Side-chain preferences of an antibody Fv against a Hypocreales DUF4267 protein

The antibody covered a proline-rich loop and the flanking helices of a DUF4267 domain-containing protein from Hypocreales. This surface mixed exposed backbone and small nonpolar side chains with several basic residues and an aspartate. All structures were generated by a model, and every effect on binding was predicted from them rather than measured.

Target sequence: MAPPRNFDYAATAVVTLGMMPGLVGINSLLRPAHALSLLGFPSPPDAQARKLAHSLMQMAGARNLTMTLATLAVWFTADRRTLGYTMLAGAPLALIDGFISRGVVDGMEWGHWTFVPVSLGLGALLALR

Starting Fv: VH: QVQLVQSGAEVKKPGASVKVSCKASGYTFTALGMNWVRQAPGQGLEWIGWINPLNGKTKYNEKFKGRVTMTRDTSISTAYMELSRLRSDDTAVYYCATEDELIVSSGAYWGQGTLVTVSS VL: DIQMTQSPSSLSASVGDRVTITCKASQNVNDFLAWFQQKPGKAPKALIYSASKLASGVPSRFSGSGSGTDFTLTISSLQPEDFATYYCQQDYSAPYTFGQGTKLEIK

Predicted complex (target, then binder):
């Protein structure tokens, strides 16, 4: 299907970036050890601790997938402003993840915090224009 | 496929050290921990220790009382186990074994083993 | 340290037999119990993990059960390739100890 005459590049960018949590989520569900390593979290040595870590990673993955599905639902059924507020809601997540990363791995917080201005900028663009 | 390939057999005298290598392929080396296990001739299996390849942190069986050092080189996906101050009862086949991506297991995949013989 | 005691130490059986091997832990290990098969001159091969879950590529005739301190490996119908030594291992608490092994021989 060809794009409409007034192709909305900002909305397309938000939806495209909204696919990232879903892809991360699928990886977390199928490959929780790999997902943990990408975030810099050290694998625990004891199987009990590893089982908990993998389970929590899989639960986080399910939430990430749900975020993508919710973003798609908003894109198909609601307006540009609503999509913008959905994107703005992502900024606290990225901010909090960065602080957690700093506390656990002494770094990698900027890998998360880079998405704060992206979420705020694209979200505001859609919500105010 | 996951594959662990170990260095060749070694003959050592008492008091020497040995360093066994384990080269990993077929998975993200830093994602899965590596265990080392040994088996004396005609005997059962004995856990030596564990290393996290991501950060190099280790956990050792107290039986080896500071005689064991585990390291890794992430650029070549290789883990190492060094055992110092060798004794004749350290004669064994030494195995590396890795965890699984999804399943909580300490020995999902094993190397072929490295025979270390300690004799005077 | 958690001691793992297997029974029996050796077992003779015929092709087609149902075989049961037990493993007792000296302390609760929940379900953090694995079973391995080892043939002479070869590395161990994972059969069962988490007490009852079948490792990839392992035939369905193998099954595991139990929790806490008492665990069982069952082979429902022995095949010629199943004659080997079997080990249990707990990975609940370091050191991650193995049972002494059970040698399964052809009758």
């Amino acid at each position: 299907m060809a794009p409409p005459r007034n192709f909305d590049y900002a909305a397309t960018a938000v939806v495209t970036l909204g696919m990232m949590p879903g892809l991360v989520g699928i990886n977390s569900l199928l490959r929780p050890a790999h997902a943990l390593s990408l975030l810099g979290f050290p694998s625990p040595p004891d199987a009990q601790a590893r089982k908990l870590a993998h389970s929590l990673m899989q639960m986080a993955g399910a939430r990430n997938l749900t975020m993508t599905l919710a973003t798609l639902a908003v894109w198909f059924t609601a307006d540009r402003r609503t999509l913008g507020y959905t994107m703005l809601a992502g900024a606290p997540l990225a901010l909090i993840d960065g602080f957690i990363s700093r506390g656990v791995v002494d770094g990698m917080e900027w890998g998360h915090w880079t998405f704060v201005p992206v979420s705020l900028g694209l979200g505001a663009l859609l919500a105010l224009r | 496929q996951v594959q662990l390939v170990q260095s060749g057999a070694e003959v050592k005298k008492p008091g020497a050290s040995v360093k066994v290598s384990c080269k990993a392929s077929g998975y993200t080396f830093t994602a899965l921990g590596m265990n080392w296990v040994r088996q004396a001739p005609g005997q059962g299996l004995e856990w030596i220790g564990w290393i996290n390849p991501l950060n190099g942190k280790t956990k050792y069986n107290e039986k080896f009382k500071g005689r064991v050092t585990m390291t890794r080189d992430t650029s070549i996906s290789t883990a190492y186990m060094e055992l110092s101050r060798l004794r004749s009862d350290d004669t064994a086949v030494y195995y590396c074994a890795t965890e699984d991506e999804l399943i909580v297991s300490s020995g999902a995949y094993w190397g072929q083993g490295t025979l270390v013989t300690v004799s005077s | 340290d958690i001691q793992m005691t297997q029974s029996p130490s050796s077992l003779s059986a015929s092709v087609g037999d149902r075989v049961t091997i037990t493993c007792k832990a000296s302390q609760n290990v929940n379900d953090f119990l694995a079973w391995f098969q080892q043939k002479p001159g070869k590395a161990p091969k994972a059969l069962i993990y988490s007490a009852s879950k079948l490792a990839s590529g392992v035939p369905s005739r193998f099954s595991g059960s139990g929790s806490g301190t008492d665990f069982t490996l069952t082979i429902s119908s022995l095949q010629p390739e199943d004659f080997a030594t079997y080990y249990c291992q707990q990975d609940y608490s370091a050191p991650y100890t193995f049972g002494q092994g059970t040698k399964l021989e052809i009758k």

HC and LC denote the antibody's heavy and light chains, each numbered sequentially rather than by an antibody scheme. At the start, HC W50 lay against target P44 and P45, HC E99 formed a salt bridge with target R50, and LC Y96 hydrogen-bonded to target P45 and D46. Each design was made from the current lead, initially the starting Fv, and compared with it.

The swaps HC S105→K + LC F32→I left predicted binding about level, and the lead was unchanged. HC S105 had only grazed target R50, and the lysine found no stable partner. The isoleucine kept the phenylalanine's contacts with target A47 and Q48 but lost K51, a loss that new backbone hydrogen bonds from CDR-H3 may have offset.

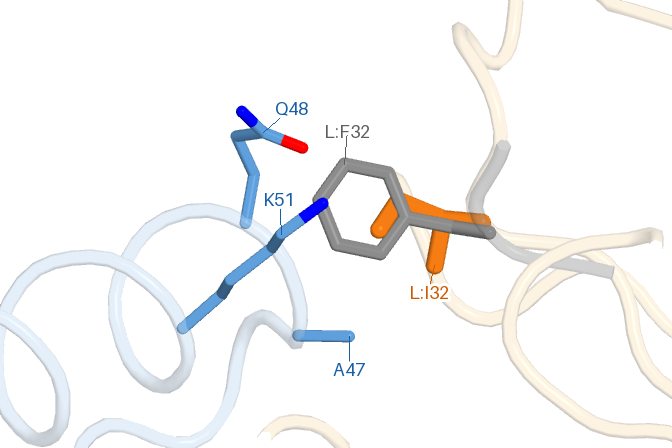
LC F32→I beside target A47, Q48 and K51, with the old side chain gray, the new one orange and the target's residues blue. These views use one predicted model apiece and draw its polar contacts as dashes; some don't hold up in repeat predictions, and the text doesn't count them.

HC E99→I + HC S105→N also ranked about the same and was not kept. The isoleucine still lay against target R50 but could not form a salt bridge, while the asparagine made no lasting contact. The pose shifted and HC E101 paired with R50 instead, which possibly covered for the missing charge.

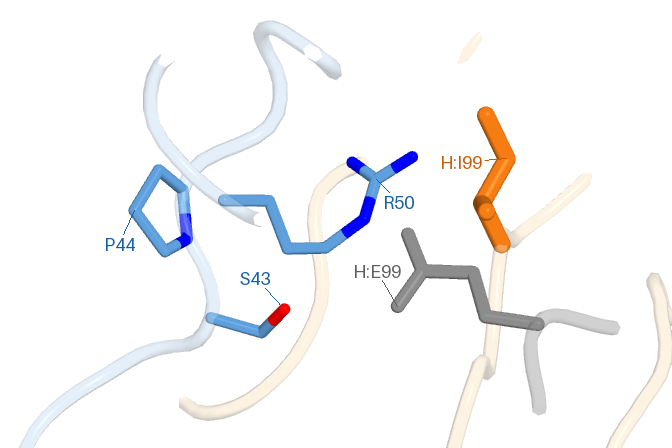
HC E99→I with target S43, P44 and R50.

HC N52→E + HC V104→Y came out ahead in the prediction and became the current lead. In CDR-H3, the valine had touched target A47 and K51, whereas the tyrosine extended along R50, K51 and H54 and hydrogen-bonded to the histidine. A broad ring with a polar tip plausibly suited these long basic side chains. In CDR-H2, the glutamate rested on target S43 without the asparagine's bond to its backbone. Neither swap could be credited alone.

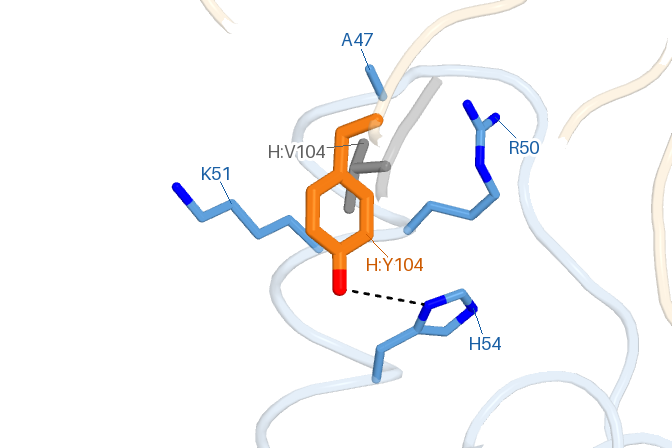
HC V104→Y among target A47, R50, K51 and H54.

With HC E101→N + HC S106→D, the Fv was far less likely to bind, by the model. HC E101 had lain across target R31, P32 and A33 and hydrogen-bonded to the backbone of A33 and H34, while HC S106 had brushed R50. The shorter, neutral asparagine may have been unable to hold this helix end, but the variant could not be placed reliably, so the cause remained uncertain.

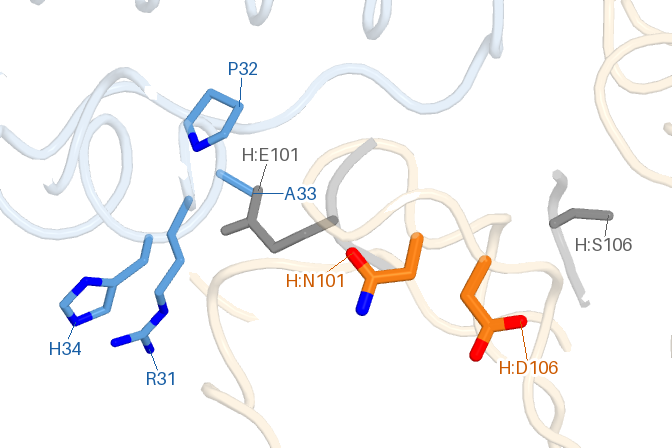
HC E101→N + HC S106→D laid onto the earlier design's pose, with target R31, P32, A33 and H34.

HC L54→G + HC Y104→T was a much poorer predicted binder. Glycine removed the leucine's contact with target G40. Threonine still met target R50 and K51 but no longer reached H54. Both swaps shrank the contact surface, and a new salt bridge between LC D31 and target K51 apparently did not compensate.

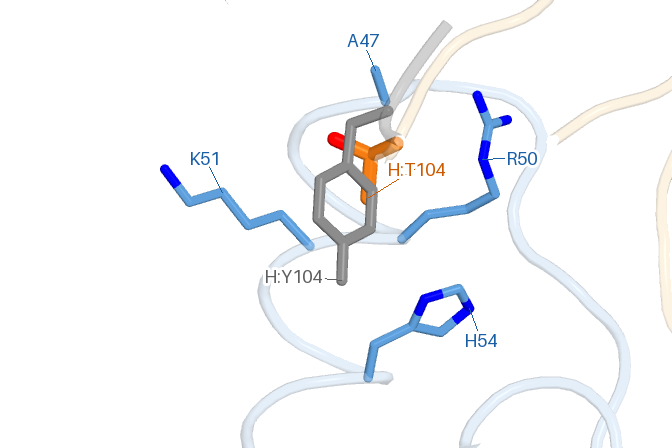
HC Y104→T with target A47, R50, K51 and H54.

The pair HC E101→I + HC Y104→E ranked worse than the lead. Isoleucine touched target A33 and H34 but lacked the glutamate's hydrogen bonds. Despite its complementary charge, the new HC E104 left target R50, K51 and H54 for P32 as the pose shifted. Negative charge alone did not appear to replace the ring.

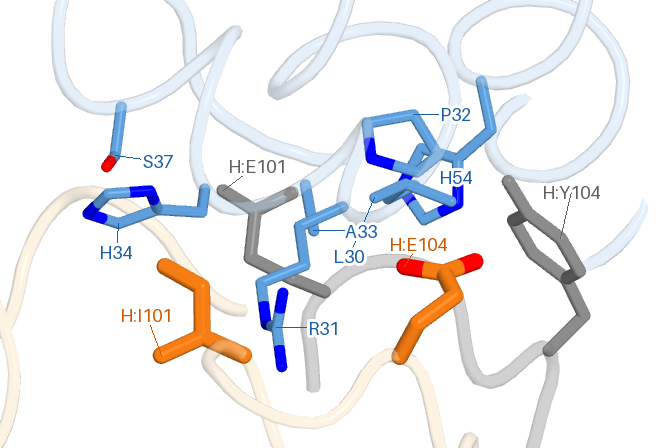
HC E101→I + HC Y104→E, with the old binder laid onto the new pose, near target P32, A33, H34 and H54.

HC L54→F + HC Y104→N was expected to reduce affinity. The phenylalanine kept target G40 and added S37. The asparagine hydrogen-bonded to target R50 and the backbone of A47 but gave up K51 and H54. Each replacement of the tyrosine had thus lost H54 and fallen behind, suggesting that its reach mattered, although each came with a second swap.

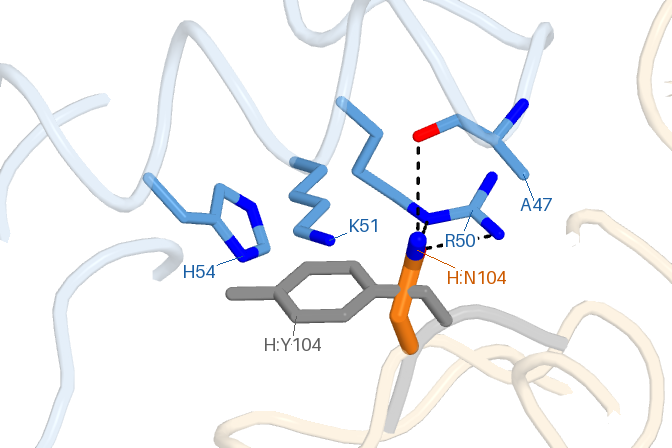
HC Y104→N beside target A47, R50, K51 and H54.

The single swap HC I103→T gave a better predicted binder, which took over as the lead. The isoleucine had made no consistent target contact, whereas the threonine's backbone hydrogen-bonded to target H54. Elsewhere, HC E52 moved from target S43 to P42, HC L54 also reached P42, and HC E99 gained a bond to S43. Since the threonine bonded through its main chain, the benefit probably came from how the loop settled.

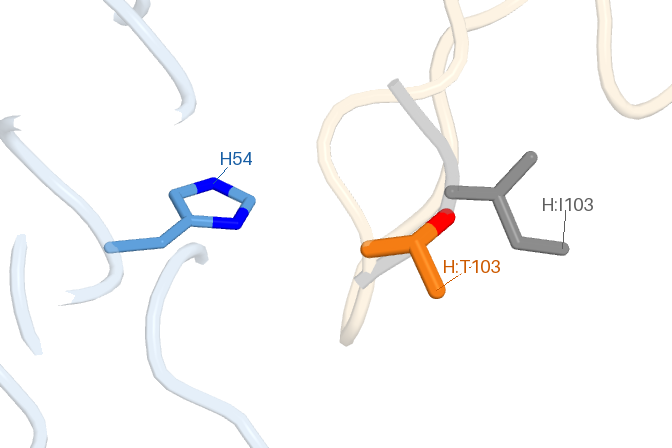
HC I103→T next to target H54.

HC D100→S + LC Y96→L fell far behind in the prediction. The tyrosine, in CDR-L3, had hydrogen-bonded to the backbone of target P45 and D46 and to the D46 side chain. Leucine, lacking a hydroxyl, lost all of this, which was the likeliest cause. However, the serine also dropped the aspartate's faint contact with target H54, and nearby CDR-H3 backbone bonds disappeared.

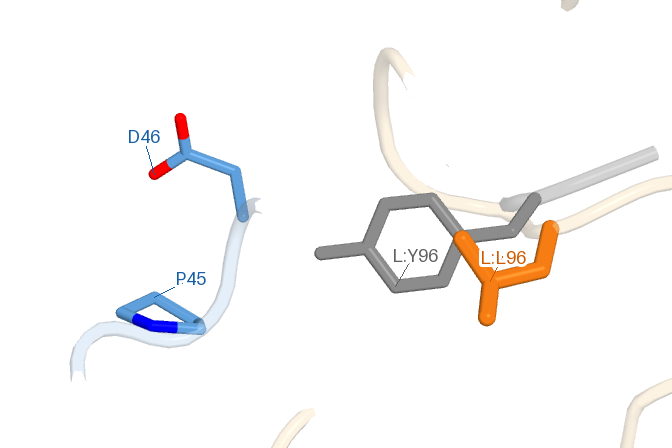
LC Y96→L with target P45 and D46.

By the model, HC E99→S + LC N30→G was less likely to bind. The serine scarcely reached target R50, losing both the salt bridge and the hydrogen bond to S43. The glycine gave up only a marginal contact with target Q48, so the heavy-chain swap seemed the costlier.

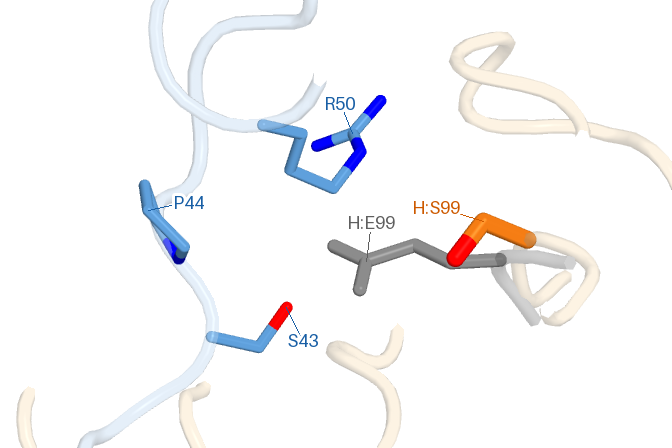
HC E99→S near target S43, P44 and R50.

HC E99→Y + HC S106→I ranked much worse. The tyrosine preserved contact with target R50 and a hydrogen bond to S43, but not the salt bridge. The isoleucine lost the bond that HC S106 now made to R50, and the backbone bonds from HC L102 and T103 to target H54 vanished. Together with the level result for HC E99→I, this suggested that R50 needed an acidic partner, though not necessarily at HC position 99.

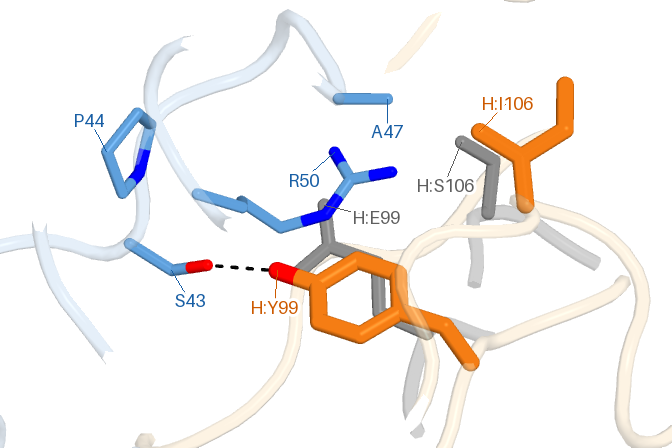
HC E99→Y + HC S106→I with target S43, P44, A47 and R50.

A large reduction in affinity was expected from HC E52→K + HC S105→T. The glutamate had rested on target P42, and the serine had lightly touched R50. Reversing a charge against a largely basic surface might have been unfavorable, but the model found no dependable pose, leaving no contacts to test this idea.

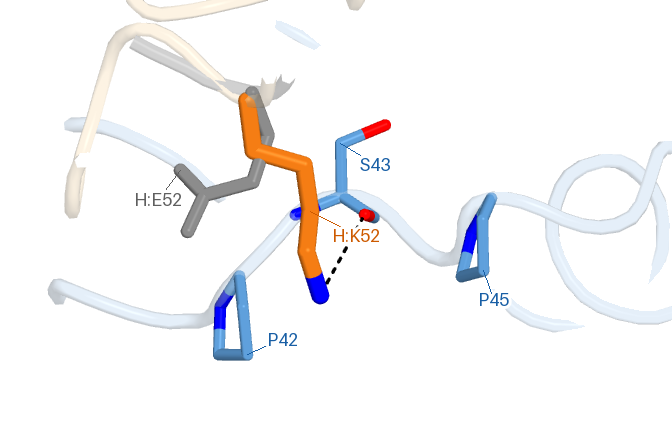
HC E52→K beside target P42, S43 and P45.

HC L32→Y + HC L102→T was likewise a far poorer predicted binder. In CDR-H1, the tyrosine made fuller contact with target A33 than the leucine had. The threonine, however, lost HC L102's contact with target P32 and its backbone bond to H54, and the neighboring HC T103 also released H54. A small polar side chain seemed ill suited to covering the proline ring.

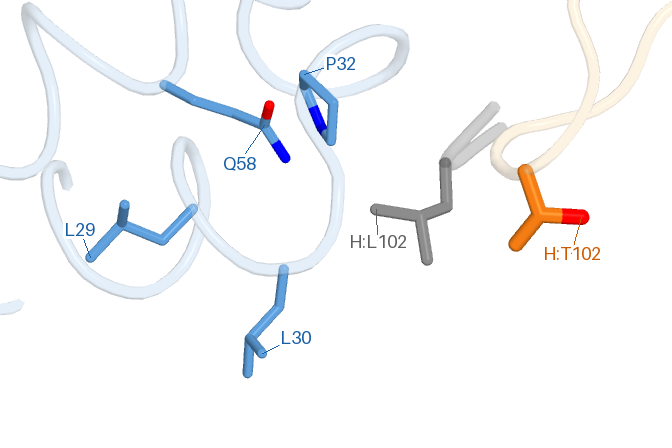
HC L102→T with target L29, L30, P32 and Q58.

HC N55→Y + HC L102→P was expected to enhance affinity and became the current lead. Where the asparagine had just grazed target P42, the tyrosine covered G40 and P42 and hydrogen-bonded to the G40 backbone. The proline retained both the nonpolar contact with target P32 and the backbone bond to H54, and may have stiffened CDR-H3. The added contacts pointed to the tyrosine, but the swaps were not separated.

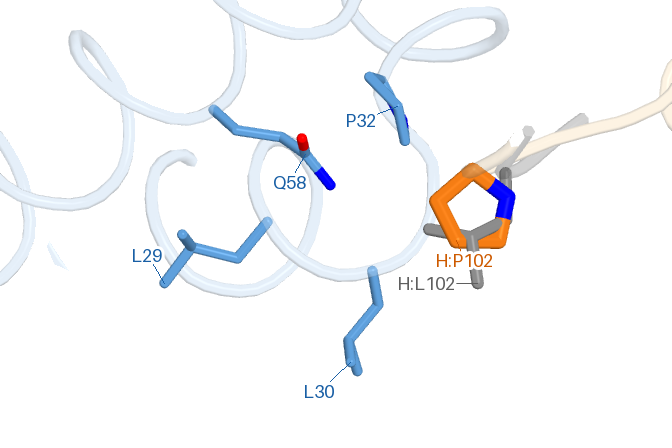
HC L102→P near target L29, L30, P32 and Q58.

LC N30→S made no appreciable difference to the prediction, so the asparagine stayed. In this lead it hydrogen-bonded to target Q48, which the shorter serine did not hold. That bond therefore seemed to contribute little.

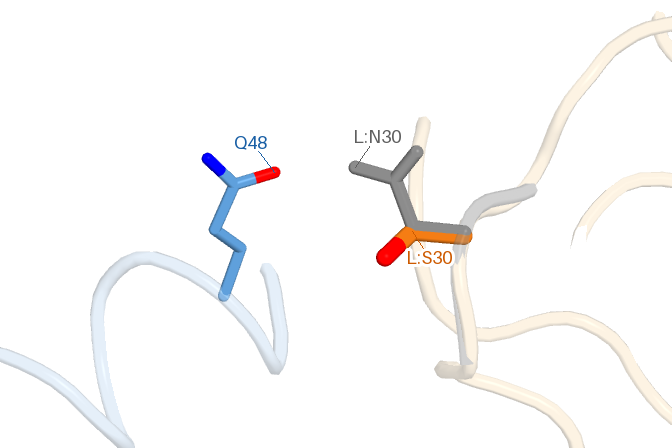
LC N30→S beside target Q48.

The best design overall carried HC N52→E + HC N55→Y + HC L102→P + HC I103→T + HC V104→Y. It ranked far better than the starting Fv, and its interface was modelled with confidence.

Final Fv: VH: QVQLVQSGAEVKKPGASVKVSCKASGYTFTALGMNWVRQAPGQGLEWIGWIEPLYGKTKYNEKFKGRVTMTRDTSISTAYMELSRLRSDDTAVYYCATEDEPTYSSGAYWGQGTLVTVSS VL: DIQMTQSPSSLSASVGDRVTITCKASQNVNDFLAWFQQKPGKAPKALIYSASKLASGVPSRFSGSGSGTDFTLTISSLQPEDFATYYCQQDYSAPYTFGQGTKLEIK

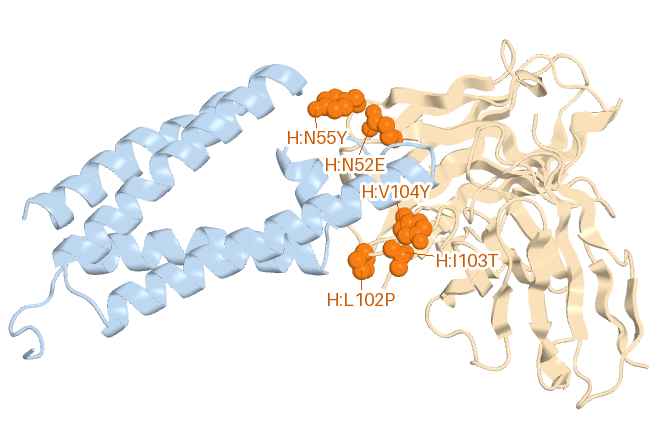
The whole final complex, with the target pale blue, the binder pale orange and side chains that differ from the start as orange spheres.

Taken together, and allowing that most swaps came in pairs, the predictions favored tyrosines at HC 104 along target R50 and K51, at HC 55 over target G40 and P42, and at LC 96 against target P45 and D46. HC W50 covered the target loop between these last two patches, though it was never varied. Glutamate was preferred at HC 101, bonding to the backbone of target A33 and H34, and target R50 was best met by HC E99 with the small hydroxyl of HC S106. Leucine or proline at HC 102 suited target P32, and threonine at HC 103 helped the loop backbone engage target H54. Serine at LC 30 and isoleucine at LC 32 appeared tolerable. The predictions disfavored designs that left target R50 without an acidic partner, replaced HC Y104 or LC Y96 with smaller residues, or placed glycine at HC 54, threonine at HC 102 or lysine at HC 52.